User: The target is a peptidase S26 domain-containing protein from Streptosporangiales.

Target sequence: MSVLLWVSGTAAGTALAAGAALAAARRRLVVVTVGGPSMEPTYVSGDRVLVLRRRSVRRGDVVVLAGPHDPPAGGLATTRWFVKRVAALPGDPVPERVRPAVPDPLVPPGKVVVLGDGARSADSRQWGYFPLDGVLGVAVRRLSRREG

Starting nanobody, numbered sequentially: DVQLVESGGGLVQPGGSLRLSCAASGRTFSRYSMGWFRQAPGKAREFVVAINSGGSTADAVSLEGRFTISRDNAKNTVYLQINSLRPEDTAVYYCASAISYGEVVPPTPEFFDYWGQGTLVTVSS

In silico complex, binder last:
Amino acid sequence: MSVLLWVSGTAAGTALAAGAALAAARRRLVVVTVGGPSMEPTYVSGDRVLVLRRRSVRRGDVVVLAGPHDPPAGGLATTRWFVKRVAALPGDPVPERVRPAVPDPLVPPGKVVVLGDGARSADSRQWGYFPLDGVLGVAVRRLSRREG
Amino acid sequence: DVQLVESGGGLVQPGGSLRLSCAASGRTFSRYSMGWFRQAPGKAREFVVAINSGGSTADAVSLEGRFTISRDNAKNTVYLQINSLRPEDTAVYYCASAISYGEVVPPTPEFFDYWGQGTLVTVSS
């Protein structure tokens, strides 16, 4: 009797703890709708994409990140948000296509090189490095695609 | 500066629907990202949905698509449609705006600059 109740209580406690951990992990997940053509054909405008909110990234990840600020019209700072692929991380060689935009052969600490998959992408080829601490999260998969 | 005023909160039955409105004052509403957040008693403020100036959206996975944002730039108004209401949706709902743009809208409160006072939604049990 006591062993059976103890085992049942332990299993219920483990299940409750696992449920709480899953709920916490789900709160780090968001769905974003991609705007613009810069990630074609991987993502097209209107795609709904599952994003895990975290700052750690690997080369080849598609990330949601803050980019260079535009000078604000009317005096307010404006943050520009992007969906791009990580092409190089600190210590990686700068890709040849990005070398005209930056002076270094290797990516400096705190910086990231990002490129859109699409032919029409404004990315590190134009603006050089993006701040690594501007990464909000990593795209983990496409959930749906608008009919094109 | 932008002022945001939420309306449409109230008491609703489980399974019901509710539409919240957020009227924005100030210049260039059409250039702002708009978002909805909520805060239940004793909990942190959580992201619900957001929409940028180009119409791209972000929504919290945990809310299972029951929350839809839309905007009417002619009326300087953003809406939150809440469907299949549950008791756990009981919270104060806040409208927020961000001076930001781009290919996505950020789904976190630290990137929103202006906030309304909130409107209470109560789902009876």

All structures and binding outcomes here come from computation, not measurement.

What does Y101H+E103V+V104M do?

Model: The modelled interaction gets weaker. In the starting CDR3, Y101 pairs its backbone with target T79 and W81, E103 hydrogen-bonds to target S38 and forms a salt bridge with K84, and V104 sits against target V32, V64, W81 and V83. The variant cannot be placed reliably, and no single mutation can be blamed.

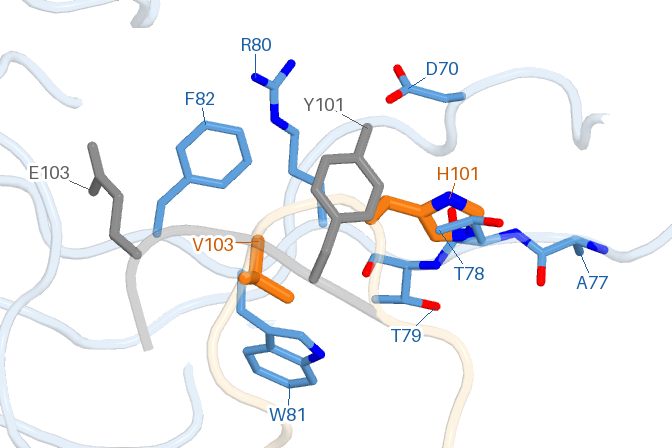
E103V and Y101H overlaid on the earlier pose near target D70 and W81, with old side chains gray, new ones orange and target residues blue. These views use one predicted model apiece and draw its polar contacts as dashes; the text counts only contacts that most of the models share.

User: And A58V+F111W?

Model: This pair weakens the predicted interaction. A58 in CDR2 rests against target V32, and F111 in CDR3 against target W81 and L136. Larger side chains may crowd these spots, though the new pose is uncertain.

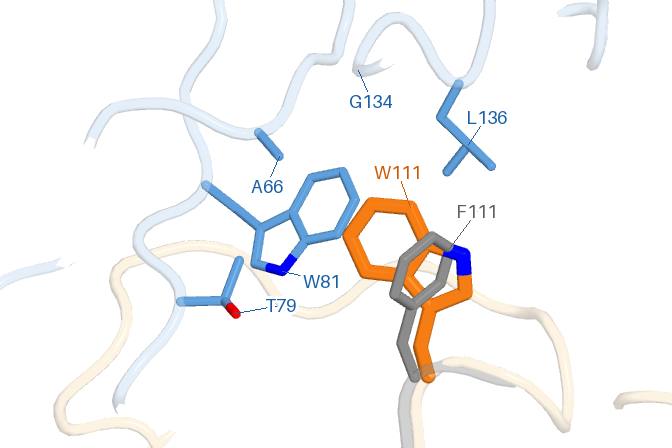
F111W overlaid on the earlier pose beside target W81 and L136.

User: What about Y32W+D59Y?

Model: The modelled interaction is weaker. Y32 in CDR1 only grazes target L76, while D59 in CDR2 pairs its backbone with target V31 and forms a salt bridge with R48. Tyrosine cannot supply that charge, but no dependable pose shows whether this matters.

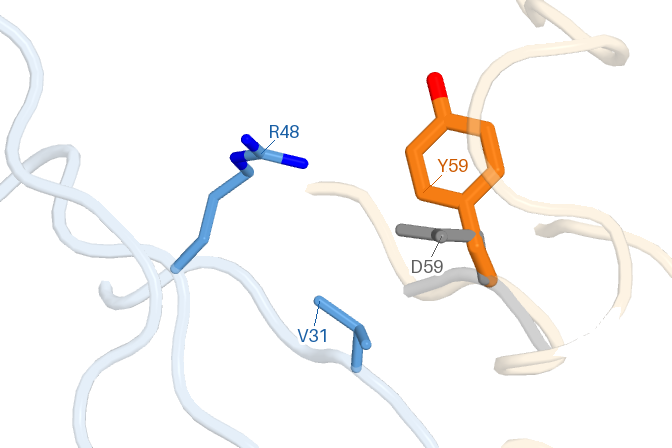
D59Y near target V31 and R48.

User: How does D59S+E103L fare?

Model: Predicted binding weakens, leaving the placement unclear. Both mutations remove acids that meet target bases, R48 and K84, and leucine also lacks a group to hydrogen-bond with target S38.

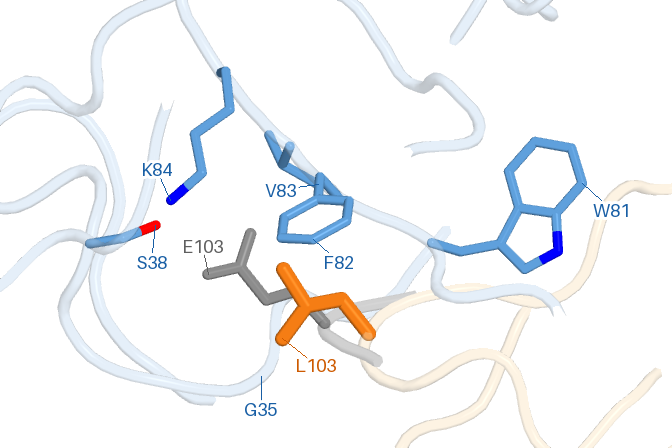
E103L overlaid on the earlier pose near target S38 and K84.

User: What happens with I99K+S100T?

Model: The modelled interaction gets stronger, and this becomes the incumbent. In CDR3, K99 keeps the backbone bond to target T79 and contact with L76, but loses T78. Residue 100 trades target T79 for W81, while binder Y101 gains contact with T79. Threonine's extra methyl may suit the W81 ring, though neither mutation is isolated.

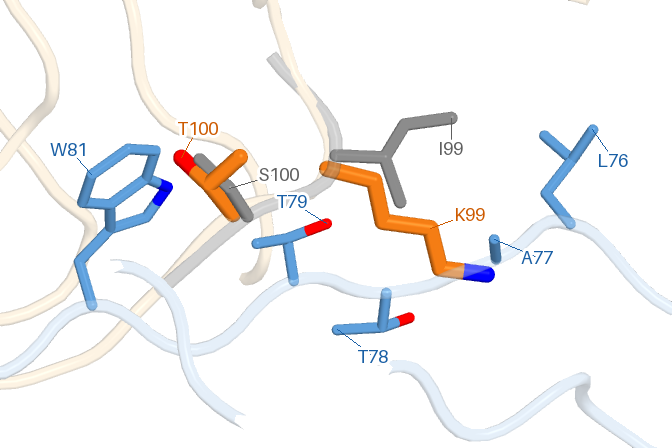
I99K and S100T beside target L76, T79 and W81.

User: Building on that, P107I+F111M?

Model: The modelled interaction becomes much weaker, with no trustworthy pose. In the incumbent, P107 lies against target V30 and L136, and F111 against W81. Losing proline's rigidity could loosen CDR3.

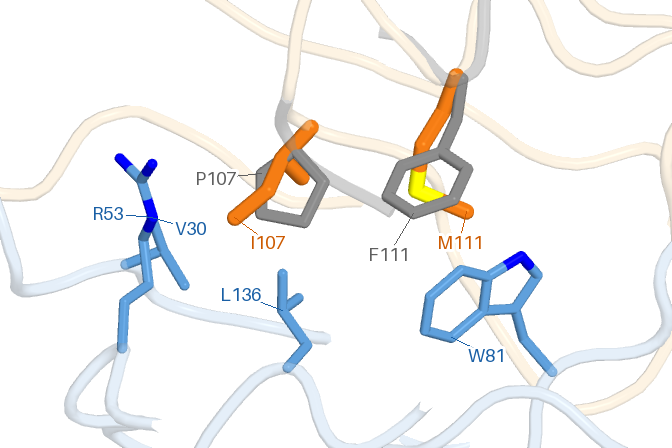
P107I and F111M overlaid on the earlier pose near target V30, W81 and L136.

User: And R31E+E103M?

Model: Predicted binding is far weaker. R31 in CDR1 has no consistent target contact, whereas E103 engages target S38 and K84. Methionine offers similar reach without the carboxylate, a plausible cause, although the variant's position is unresolved.

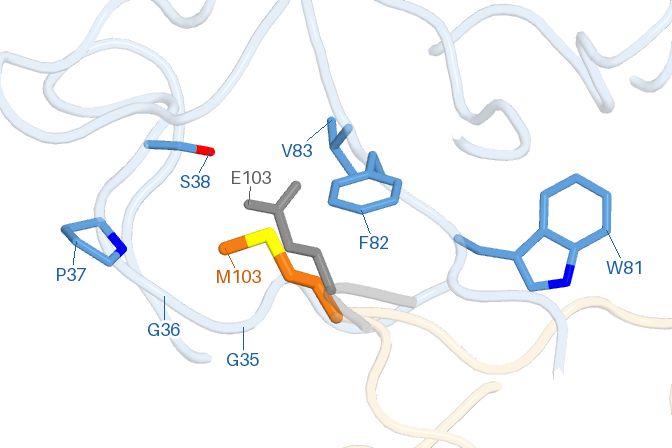
E103M near target G35, S38 and F82.

User: What does S56V+T100L give?

Model: A weaker modelled interaction. V56 in CDR2 leans on target T33, which serine only brushed, but L100 gives up target W81 and merely skims T79. Backbone pairing also disappears between binder T57 and target T33, and between binder V61 and target L29. The added contact apparently cannot offset these losses.

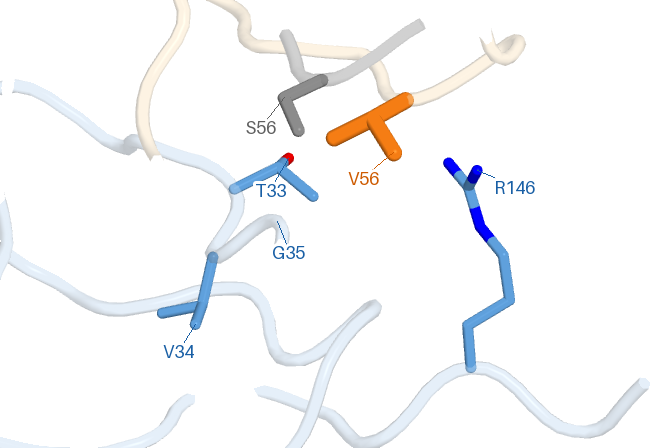
S56V beside target T33, V34 and G35.

User: How about S56Y+G102D?

Model: The predicted interaction weakens sharply, and no clear pose emerges. Both original residues are small and touch the target lightly, S56 at T33 to G35, and CDR3's G102 at R80 and W81. There may be little room, or the loop may need glycine's flexibility.

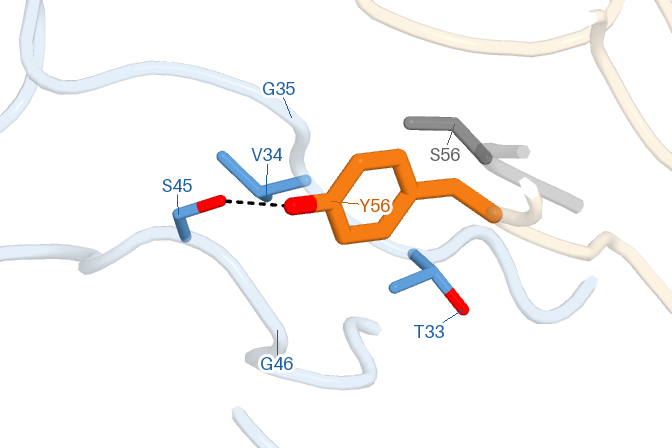
S56Y near target T33, V34 and G35.

User: What comes of R31K+D59M+P106D?

Model: Modelled binding gets much weaker. R31K keeps its charge, D59M removes the acid facing target R48, and P106D puts a charge where a CDR3 proline meets target W81. That last swap looks chemically unsuitable, but the pose is too uncertain to confirm it.

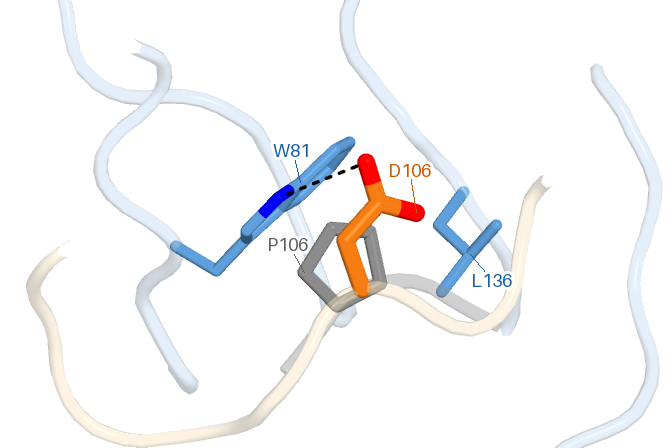
P106D near target W81 and L136.

User: And R31Q+G102L?

Model: The modelled interaction is far weaker, with no settled placement. R31 has no stable target contact to lose, so suspicion falls on G102, whose neighbors both bond to the backbone of target W81. Leucine might distort that stretch.

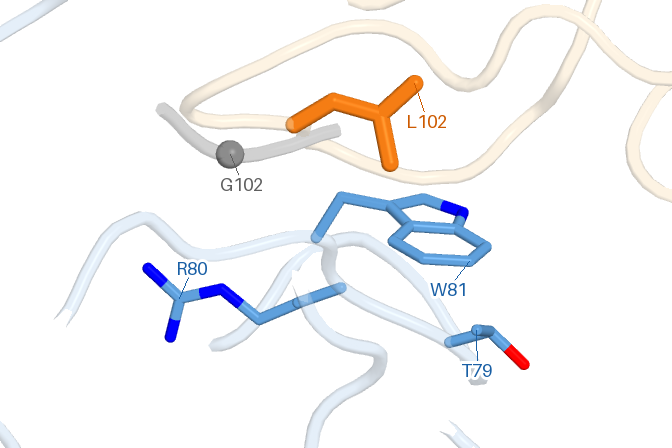
G102L beside target T79, R80 and W81.

User: What about Y101A+E103N?

Model: Predicted binding weakens greatly. Alanine removes the ring lying along target T78, T79 and R80, while asparagine is shorter than glutamate and has no charge for target K84. Either could explain why the variant finds no reliable position.

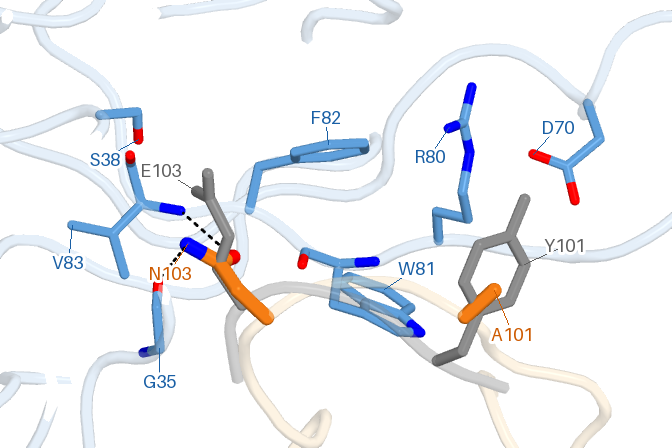
E103N and Y101A near target S38, R80 and W81.

User: How does S56N+D59V turn out?

Model: The modelled interaction gets much stronger, making this the incumbent. N56 touches the target as lightly as serine did. V59 keeps the backbone pairing with target V31 but drops the salt bridge to R48, which binder framework residue E64 takes over while also contacting V31. Binder T57 exchanges one hydrogen bond to target T33 for another involving backbone. Valine favors strands and E64 may be the better partner for R48, but the two mutations are not separated.

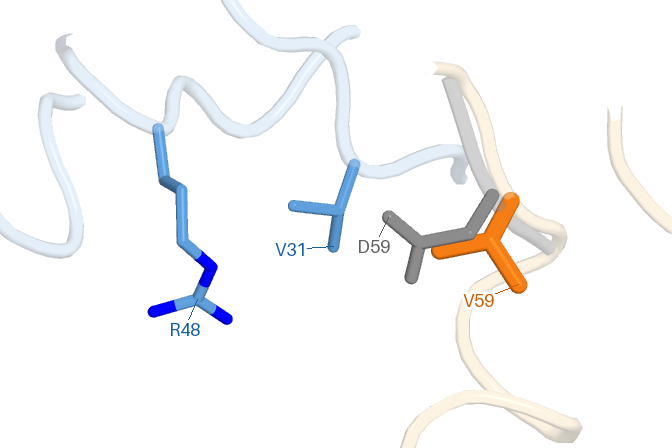
D59V beside target V31 and R48.

User: From there, V59E+E110G+F111M?

Model: This weakens the modelled interaction. E59 contacts target V31 and claims R48, while binder E64 loses both, suggesting that the acids compete. In CDR3, G110 forfeits a salt bridge to target R55, M111 keeps target W81 but loses L136, and V104 loses target V64.

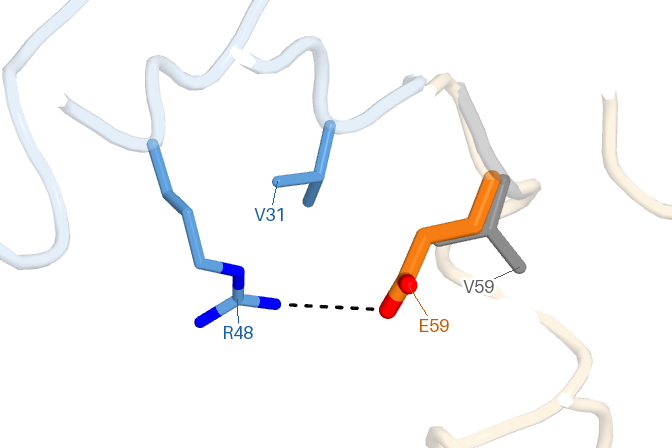
V59E beside target V31 and R48.

User: And K99A+P107T?

Model: The predicted interaction is much weaker, and the nanobody shifts. A99 bonds to the backbone of target A77 instead of T79. T107 loses proline's contacts with target V30 and R53, only grazing V31 and T33. Binder F47 leaves target V30 and binder T57 leaves target T33, and new CDR2 contacts with target G35, S45 and R146 evidently do not compensate.

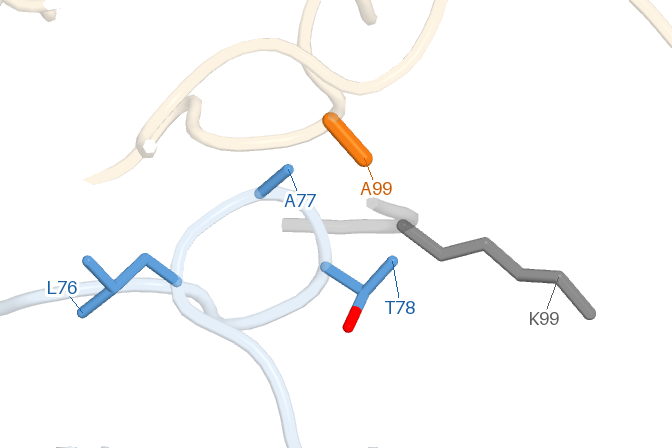
K99A near target L76, A77 and T78.

User: What does A98G+F111M+Y114R do?

Model: Modelled binding gets stronger, so this is the new incumbent. Positions 98 and 114 in CDR3 make no lasting target contact before or after. M111 retains target W81 but loses L136, and binder A58 eases away from target V32. The contacts do not explain the gain, and F111M also appears in weaker variants, so it cannot be credited alone.

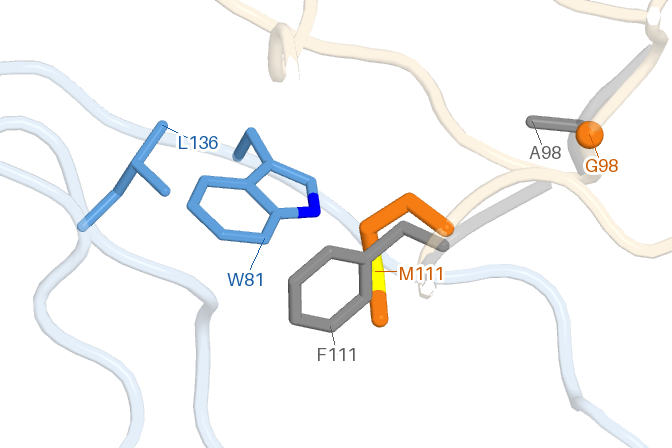
F111M and A98G, with target W81 and L136.

User: How about A58Y+D113R?

Model: The modelled interaction becomes far weaker, without a credible pose. A58 lightly touches target V31 and V32 between two binder residues that pair with that strand, so tyrosine may crowd it. D113 in CDR3 has no regular target contact, though reversing its charge could disturb the loop.

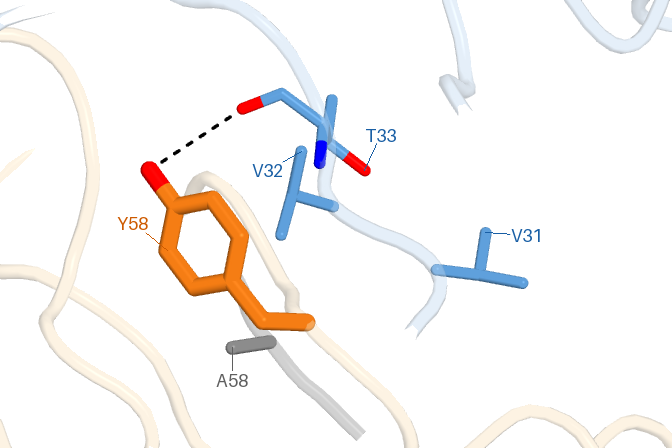
A58Y beside target V31, V32 and T33.

User: Which design comes out best, and what does this target want?

Model: The best carries S56N+D59V+A98G+I99K+S100T+F111M+Y114R. Its modelled interaction is much stronger than the starting design's, and its interface is predicted with confidence.

Final sequence: DVQLVESGGGLVQPGGSLRLSCAASGRTFSRYSMGWFRQAPGKAREFVVAINSGGNTAVAVSLEGRFTISRDNAKNTVYLQINSLRPEDTAVYYCASGKTYGEVVPPTPEMFDRWGQGTLVTVSS

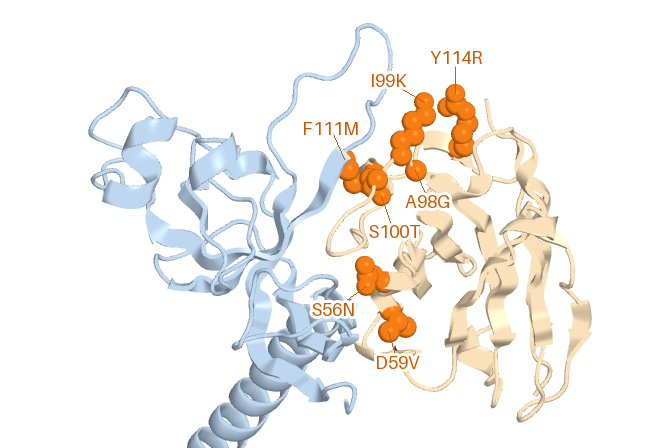
The whole final complex, with the target pale blue, the binder pale orange and side chains that differ from the start as orange spheres.

The predictions favor backbone pairing along two target strands: binder T57, V59 and V61 with target T33, V31 and L29, and binder K99, Y101 and E103 with target T79 and W81. They favor an aromatic ring at binder 101, glutamate at 103 for target S38 and K84, and valine at 59, leaving target R48 to binder E64.

Nonpolar contacts complete the modelled interface. Binder T100, V104, P106 and M111 surround target W81, binder F47 and P107 meet target V30, and binder P107 and T108 meet target L136.

The predictions argue against replacing E103, G102 or either of those prolines, and against larger hydrophobic side chains at binder 56 and 58. Every round combines mutations, so these preferences remain inferences.